The binder covers a largely helical face of Tai4, a type VI secretion system amidase immunity protein. This surface has a hydrophobic middle with polar and charged residues around its rim.

Target sequence: MKELKQMAAACALGLLGMGAVAQNNAPLASKADADDIAFEESIRNFGYISGTAYQCLERDKRLAHEREVLAAYDGLVRMFGSDRAFYYAAAFGAGSTDGIDRSKCASFLERHRAAMDAGKRGR

Starting minibinder, 66 residues: NPGYEFLKFLVSFHEGLGLELPPEVEELYKKVEKNKDKPFSKETIEQIKKAVIILVKIALEELKKN

Structure prediction before any mutation:
């Protein structure tokens, strides 16, 4: 049980954590149910890792990160509606405040920062 | 266009992890970039949604390998 928290990563929200999946007998976009679930999970997972990155970042780099997060949030609102954007923002908040293994910050940030810096090459 | 900015961020994030874009995502990104100055069609939005699913899944799997 205890190690399952780490598997769920997002507050024990994995597929099982939102046992709410079972309650979703009601949503009848059944042919698109898997796609909708995967999309919501993708949004939450991405928000969470952005929050984890925020937590790991040094103070002087947090402002730039916040700006990118706000731009992503705005994009989600305009493309998918505020409901989907809320999932992103809520997961960011969780990632920024959850207890994390800070000994992994250096490794995580190097990879996450390389990903963030790649945008410079696309300019 | 905020939709373009979101997809651009994800594409750059994916490439920053050293991962190649799936061909269909790469093709979609070219279309989105070309049309970034006008509203996206419903069909394009659905394509972006599917690309987000693919990119995020691959990126998260890569980050978990630590």
């Amino acid at each position: 049980m205890k190690e399952l928290k780490q598997m769920a990563a997002a507050c024990a929200l994995g597929l099982l954590g939102m046992g709410a999946v079972a309650q979703n007998n009601a949503p009848l976009a059944s042919k698109a149910d898997a796609d909708d679930i995967a999309f919501e999970e993708s949004i939450r997972n991405f928000g969470y890792i952005s929050g984890t990155a925020y937590q790991c970042l040094e103070r002087d780099k947090r402002l730039a990160h916040e700006r990118e997060v706000l731009a992503a949030y705005d994009g989600l609102v305009r493309m998918f509606g505020s409901d989907r954007a809320f999932y992103y923002a809520a997961a960011f908040g969780a990632g920024s405040t959850d207890g994390i293994d800070r000994s992994k910050c250096a490794s995580f940030l190097e990879r996450h920062r390389a990903a963030m810096d790649a945008g410079k090459r696309g300019r | 266009n905020p939709g373009y900015e979101f997809l651009k961020f994800l594409v750059s994030f994916h490439e920053g992890l050293g991962l190649e874009l799936p061909p269909e995502v790469e093709e979609l990104y070219k279309k989105v970039e070309k049309n970034k100055d006008k509203p996206f069609s419903k069909e394009t939005i659905e394509q972006i949604k599917k690309a987000v699913i693919i990119l995020v899944k691959i990126a998260l799997e890569e980050l978990k390998k630590n």

The binder's helix 1 lays Phe6, Phe9, Leu10 and Phe13 on and around the target's Phe46. Its helix 3 runs from the target's Met79 and Phe80, past Phe39, toward Phe108 and Arg111. Every structure and outcome here reflects how a prediction model sees the interface, and none is a laboratory measurement. Each variant is compared with the parent, the best design up to that point.

## Variant 1: F9Y

The binder's Phe9 packs against the target's Phe46, Glu68 and Met116. Adding a hydroxyl with F9Y is predicted to be neutral, and the parent stays. Tyr9 keeps Phe46 and Met116 but leaves Glu68, suggesting that the shared ring does the useful work.

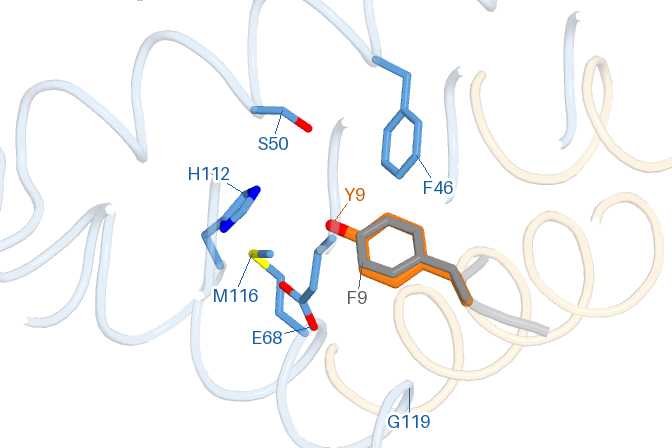
F9Y near the target's Phe46, Glu68 and Met116, with the old side chain gray, the new one orange and target residues blue. Throughout, dashed lines are the polar contacts of just the one model drawn; a bond that most other predictions lack is treated as absent in the text.

## Variant 2: N1S

N1S replaces the binder's first residue, which has no stable contact with the target. The variant outperforms in silico by a wide margin and becomes the parent. Ser1 has no stable contact either, but the binder's Glu5, Phe6 and Phe9 now reach the target's Ala71, Met79 and Ala72, respectively. Helix 1 may sit better, though the cause is unclear.

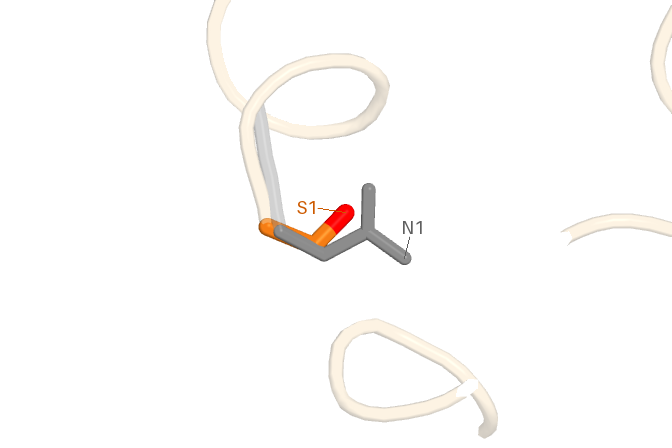
N1S, with no target residue close enough to draw.

## Variant 3: L60E

Leu60, in binder helix 3, rests on the target's Asn45. L60E is predicted to be strongly deleterious and is dropped. Glu60 gains a hydrogen bond to Asn45, while the binder's Lys49 ends up near the like-charged target Arg84. One bond may not repay the cost of partly burying a carboxylate.

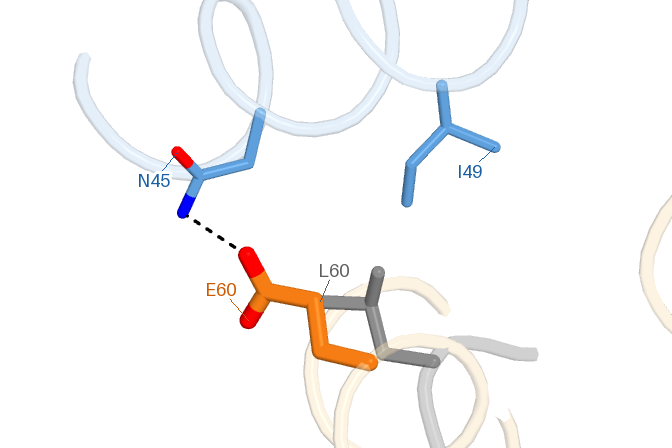
L60E beside the target's Asn45 and Ile49.

## Variant 4: P2N and I45K

The binder's Pro2 lies against the target's Gly75 and Arg78, and its Ile45 against Phe80. With P2N and I45K, binding is more likely by the model, and both carry forward. Asn2 only grazes the target, whereas Lys45 packs on Met79 and Phe80 and hydrogen-bonds to the Met79 backbone. Lysine's greasy stem and polar tip plausibly suit this edge, but neither substitution is tested alone.

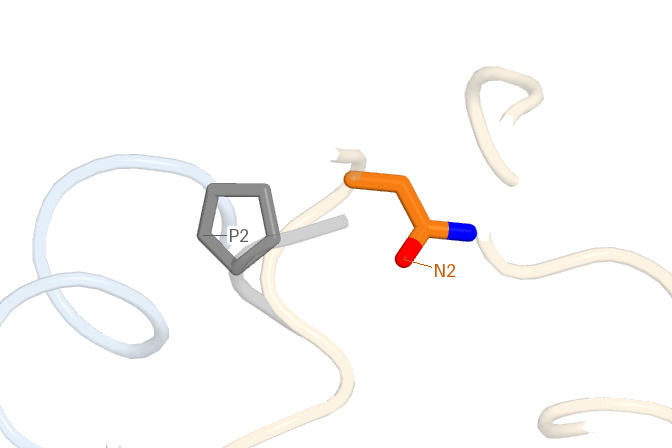
P2N, with the old binder laid onto the new pose and no target residue near enough to draw.

## Variant 5: E27K, F40A and L60Q

Glu27, in binder helix 2, makes no lasting target contact. The binder's loop residue Phe40 touches the target's Met79, and Leu60 now touches Asn45 and Ile49. Together, E27K, F40A and L60Q are predicted to be beneficial, and all are kept. Lys27 stays clear of the target, Ala40 hardly reaches Met79, and Gln60 retains only Asn45. These contacts do not explain the gain, though position 60 evidently accommodates an uncharged polar group.

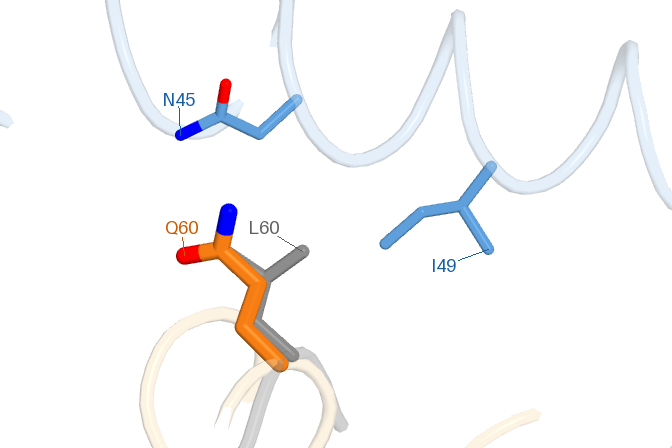
L60Q next to the target's Asn45 and Ile49.

## Variant 6: E5Q

E5Q removes the charge from the binder's Glu5, which packs on the target's Ala71. It underperforms in silico and is set aside. Gln5 still touches Ala71, but the binder's Lys8 now lies near the target's Arg123. The acid may have helped offset positive charge in this region.

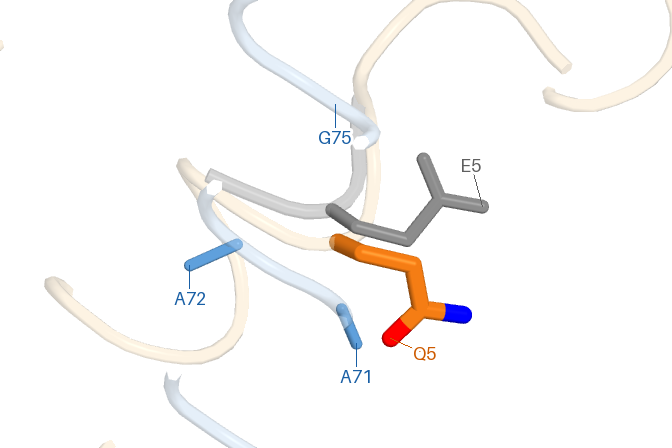
E5Q with the target's Ala71, Ala72 and Gly75.

## Variant 7: F13W and E15G

The binder's Phe13 nestles among the target's Phe46, Ile49, Phe108 and His112, while Glu15 skims Lys120 and Arg121. By the model, F13W with E15G is far less likely to bind, so the parent stands. Trp13 trades His112 for Ala53, and Gly15 just brushes Ala115. The larger ring may fit poorly, or glycine may loosen helix 1.

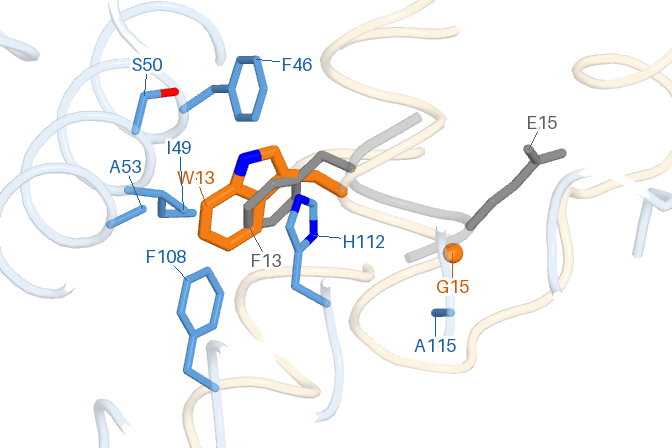
F13W and E15G, with target residues including Phe46, Ile49, Phe108 and His112.

## Variant 8: L10V

L10V shortens a helix 1 side chain that packs on the target's Phe46. This variant outperforms the parent in silico and takes its place. Val10 still meets Phe46, and the binder's Val56 gains the target's Asn45. A smaller residue may let both helices settle more closely around Phe46.

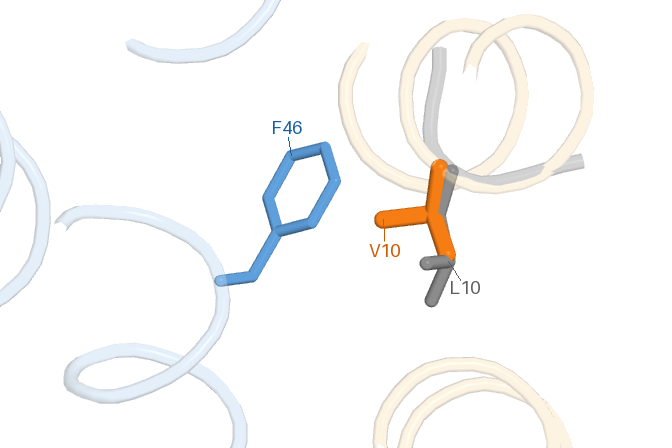
L10V against the target's Phe46.

## Variant 9: E5V and V52W

The binder's Glu5 touches the target's Ala71, and Val52 sits on Phe39. The predicted effect of E5V plus V52W is severely deleterious, and neither is retained. The model cannot place this binder reliably, so there are no new contacts to interpret. Tryptophan could crowd the interface, although losing Glu5 may also contribute.

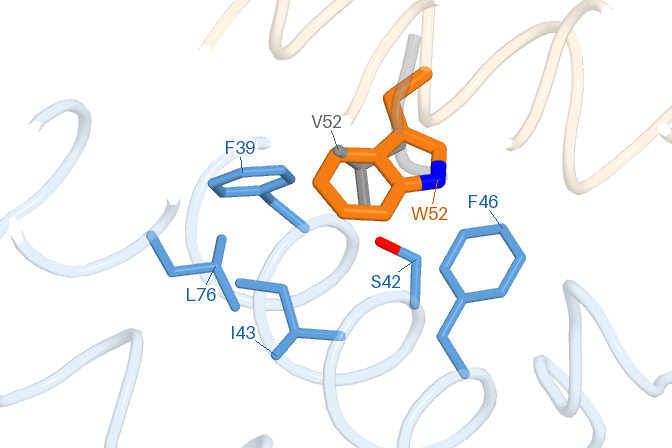
V52W among the target's Phe39, Ser42, Ile43, Phe46 and Leu76.

## Variant 10: E15A, G18E and I53M

The binder's Glu15 lightly touches the target's Ala115 and Arg123, Gly18 grazes Ala115, and Ile53 covers Ala38 and Phe39. Combining E15A, G18E and I53M underperforms badly in silico, leaving the parent in place. Met53 keeps both partners, Ala15 skims only Ala115, and Glu18 finds no stable partner. The binder's C-terminal end loses packing on Arg111 and a hydrogen bond to Ser107, but no single substitution can be blamed.

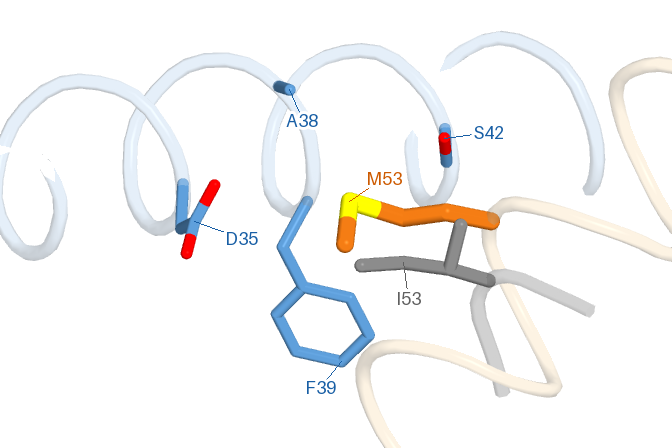
I53M with the target's Asp35, Ala38, Phe39 and Ser42.

## Variant 11: F9R, F13S and N66S

The binder's Phe9 contacts the target's Phe46, His65, Glu68, Val69 and Ala72. Phe13 contacts Phe46, Ile49, Ala53 and Phe108, and Asn66 hydrogen-bonds to Ser107. F9R, F13S and N66S together make binding less likely by the model and are discarded. Arg9 forms a salt bridge with Glu68 and a hydrogen bond to His65, but Ser13 keeps only Phe46 and Ser66 disengages. The new polar bonds probably cannot make up for the lost packing.

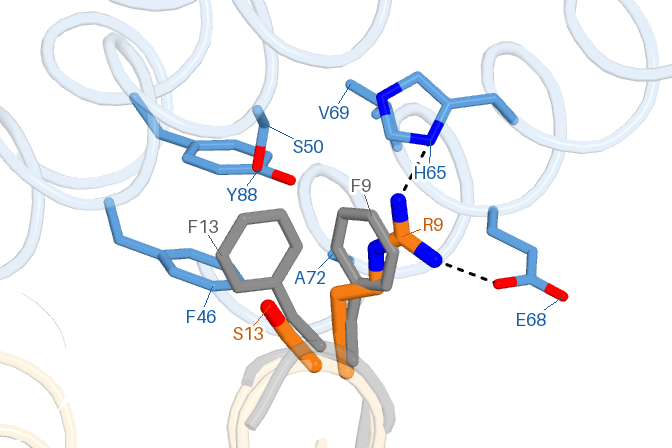
F9R and F13S near the target's Phe46, His65 and Glu68.

## Variant 12: E15L

E15L puts a hydrophobic residue where the binder's Glu15 skims the target's Ala115 and Arg123. It is predicted to be deleterious and goes no further. Leu15 only brushes Ala115, and the binder loses hydrogen bonds to Arg78 and Ser107. Glutamate may provide a loose attraction to the nearby basic residues, which would also fit the glycine and alanine variants.

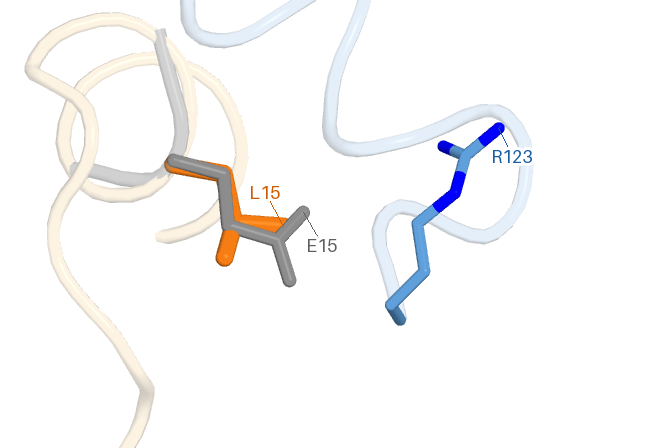
E15L near the target's Arg123.

## Variant 13: S1G and L63E

The binder's Ser1 now makes a backbone hydrogen bond to the target's Arg78, and Leu63 packs on Ile49. S1G with L63E greatly underperforms in silico, and the parent is unchanged. Gly1 loses its hold, and Glu63 hardly touches Ile49 or Lys104. A charge on this hydrophobic patch and a floppier N-terminus are both plausible causes.

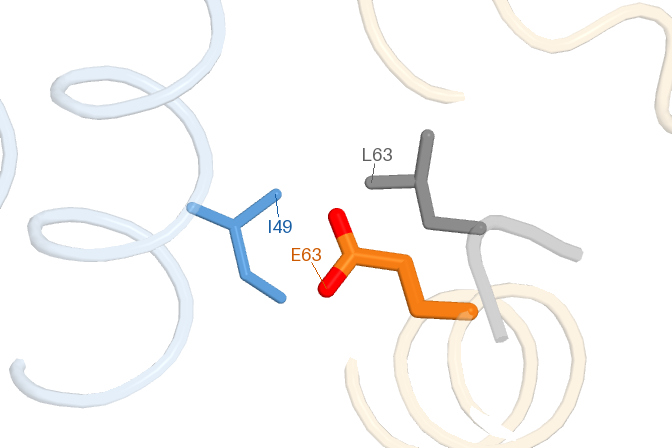
L63E beside the target's Ile49.

## Variant 14: V10M and Q47E

The binder's Val10 rests on the target's Phe46, while Gln47 has no regular target partner. With V10M and Q47E, the model finds binding much less likely, so both are rejected. Met10 still touches Phe46 and Glu47 stays unengaged, but the binder's Phe6 loses Ile43 and Val56 loses Asn45. Extra length at position 10 would fit the earlier preference for valine over leucine, though Q47E may share responsibility.

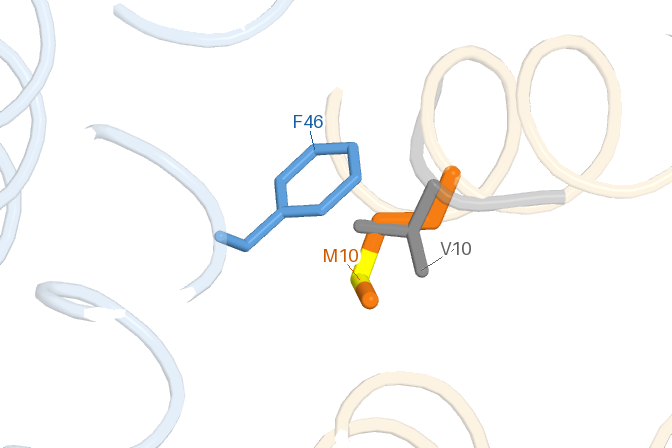
V10M against the target's Phe46.

## Variant 15: F9W and Q60E

The binder's Phe9 lies between the target's Phe46 and the helix bearing His65 through Ala72, and Gln60 now hydrogen-bonds to Asn45. F9W with Q60E is deleterious in the prediction and is not adopted. Trp9 keeps the packing and adds a hydrogen bond to Tyr88, while Glu60 still bonds to Asn45. Given L60E, the acid is a reasonable suspect, but the larger ring is not cleared.

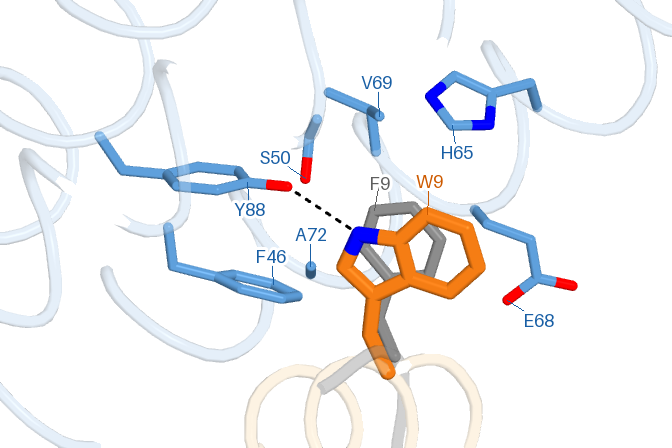
F9W amid the target's Phe46, His65, Glu68 and Tyr88.

## Variant 16: G16N

The binder's Gly16 shares a backbone-to-backbone hydrogen bond with the target's His112. G16N performs about as well as the parent in silico and does not replace it. Asn16 packs against His112 instead, perhaps an even exchange.

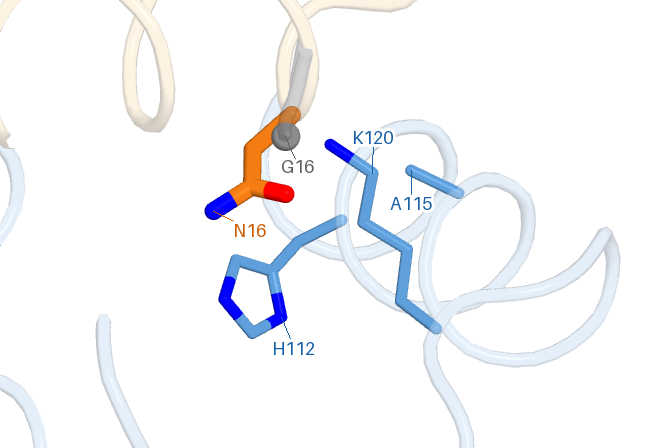
G16N with the target's His112, Ala115 and Lys120.

## Variant 17: Q60N

Q60N shortens the binder side chain that packs on and hydrogen-bonds to the target's Asn45. The predicted effect is neutral, and Gln60 stays. Asn60 scarcely reaches Asn45 or Ile49, which suggests that the hydrogen bond is dispensable.

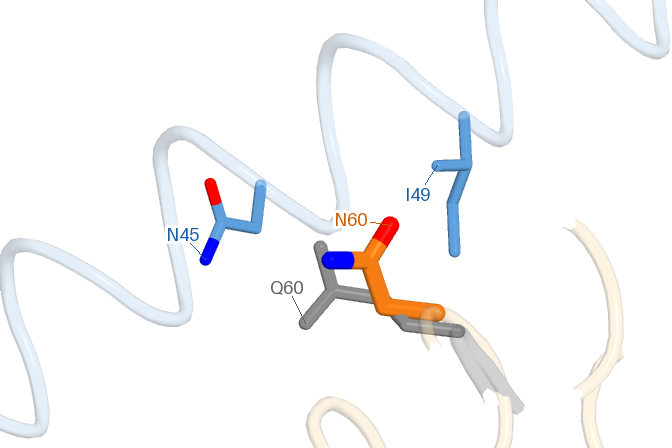
Q60N near the target's Asn45 and Ile49.

## What the target favors

The best design overall is variant 8, carrying N1S, P2N, L10V, E27K, F40A, I45K and L60Q. It far outperforms the start in silico, and its predicted interface is confident.

Final sequence: SNGYEFLKFVVSFHEGLGLELPPEVEKLYKKVEKNKDKPASKETKEQIKKAVIILVKIAQEELKKN

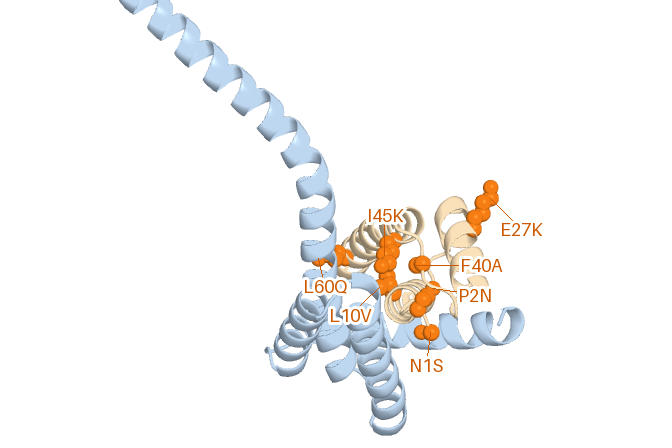
The final complex, with the target pale blue, the binder pale orange and side chains that differ from the start as orange spheres.

The predictions favor a closely fitted hydrophobic core around the target's Phe46. Binder positions 6, 9 and 13 supply phenylalanines, with tyrosine tolerated at 9, and position 10 does best with compact valine. Aliphatic side chains at 48, 52, 53, 56 and 63 cover the target from Met79 and Phe80 through Phe39 to Ile49, although none is probed alone.

At the rim, the predictions favor serine at binder position 1, glutamate at 5 and 15, and an uncharged residue at 60. In the final model, the binder's Lys45 bonds to the Met79 backbone, Lys49 pairs with Asp36, Glu62 with Arg111, and Asn66 with Ser107.

The clearest choices to avoid are glutamate at 60, glutamine at 5 and leucine at 15, each predicted to be deleterious by itself. Tryptophan at 9, 13 or 52, methionine at 10 and glutamate at 63 are also suspect, though each appears only alongside other substitutions. An added hydrogen bond or salt bridge is not in itself a sign of better predicted binding.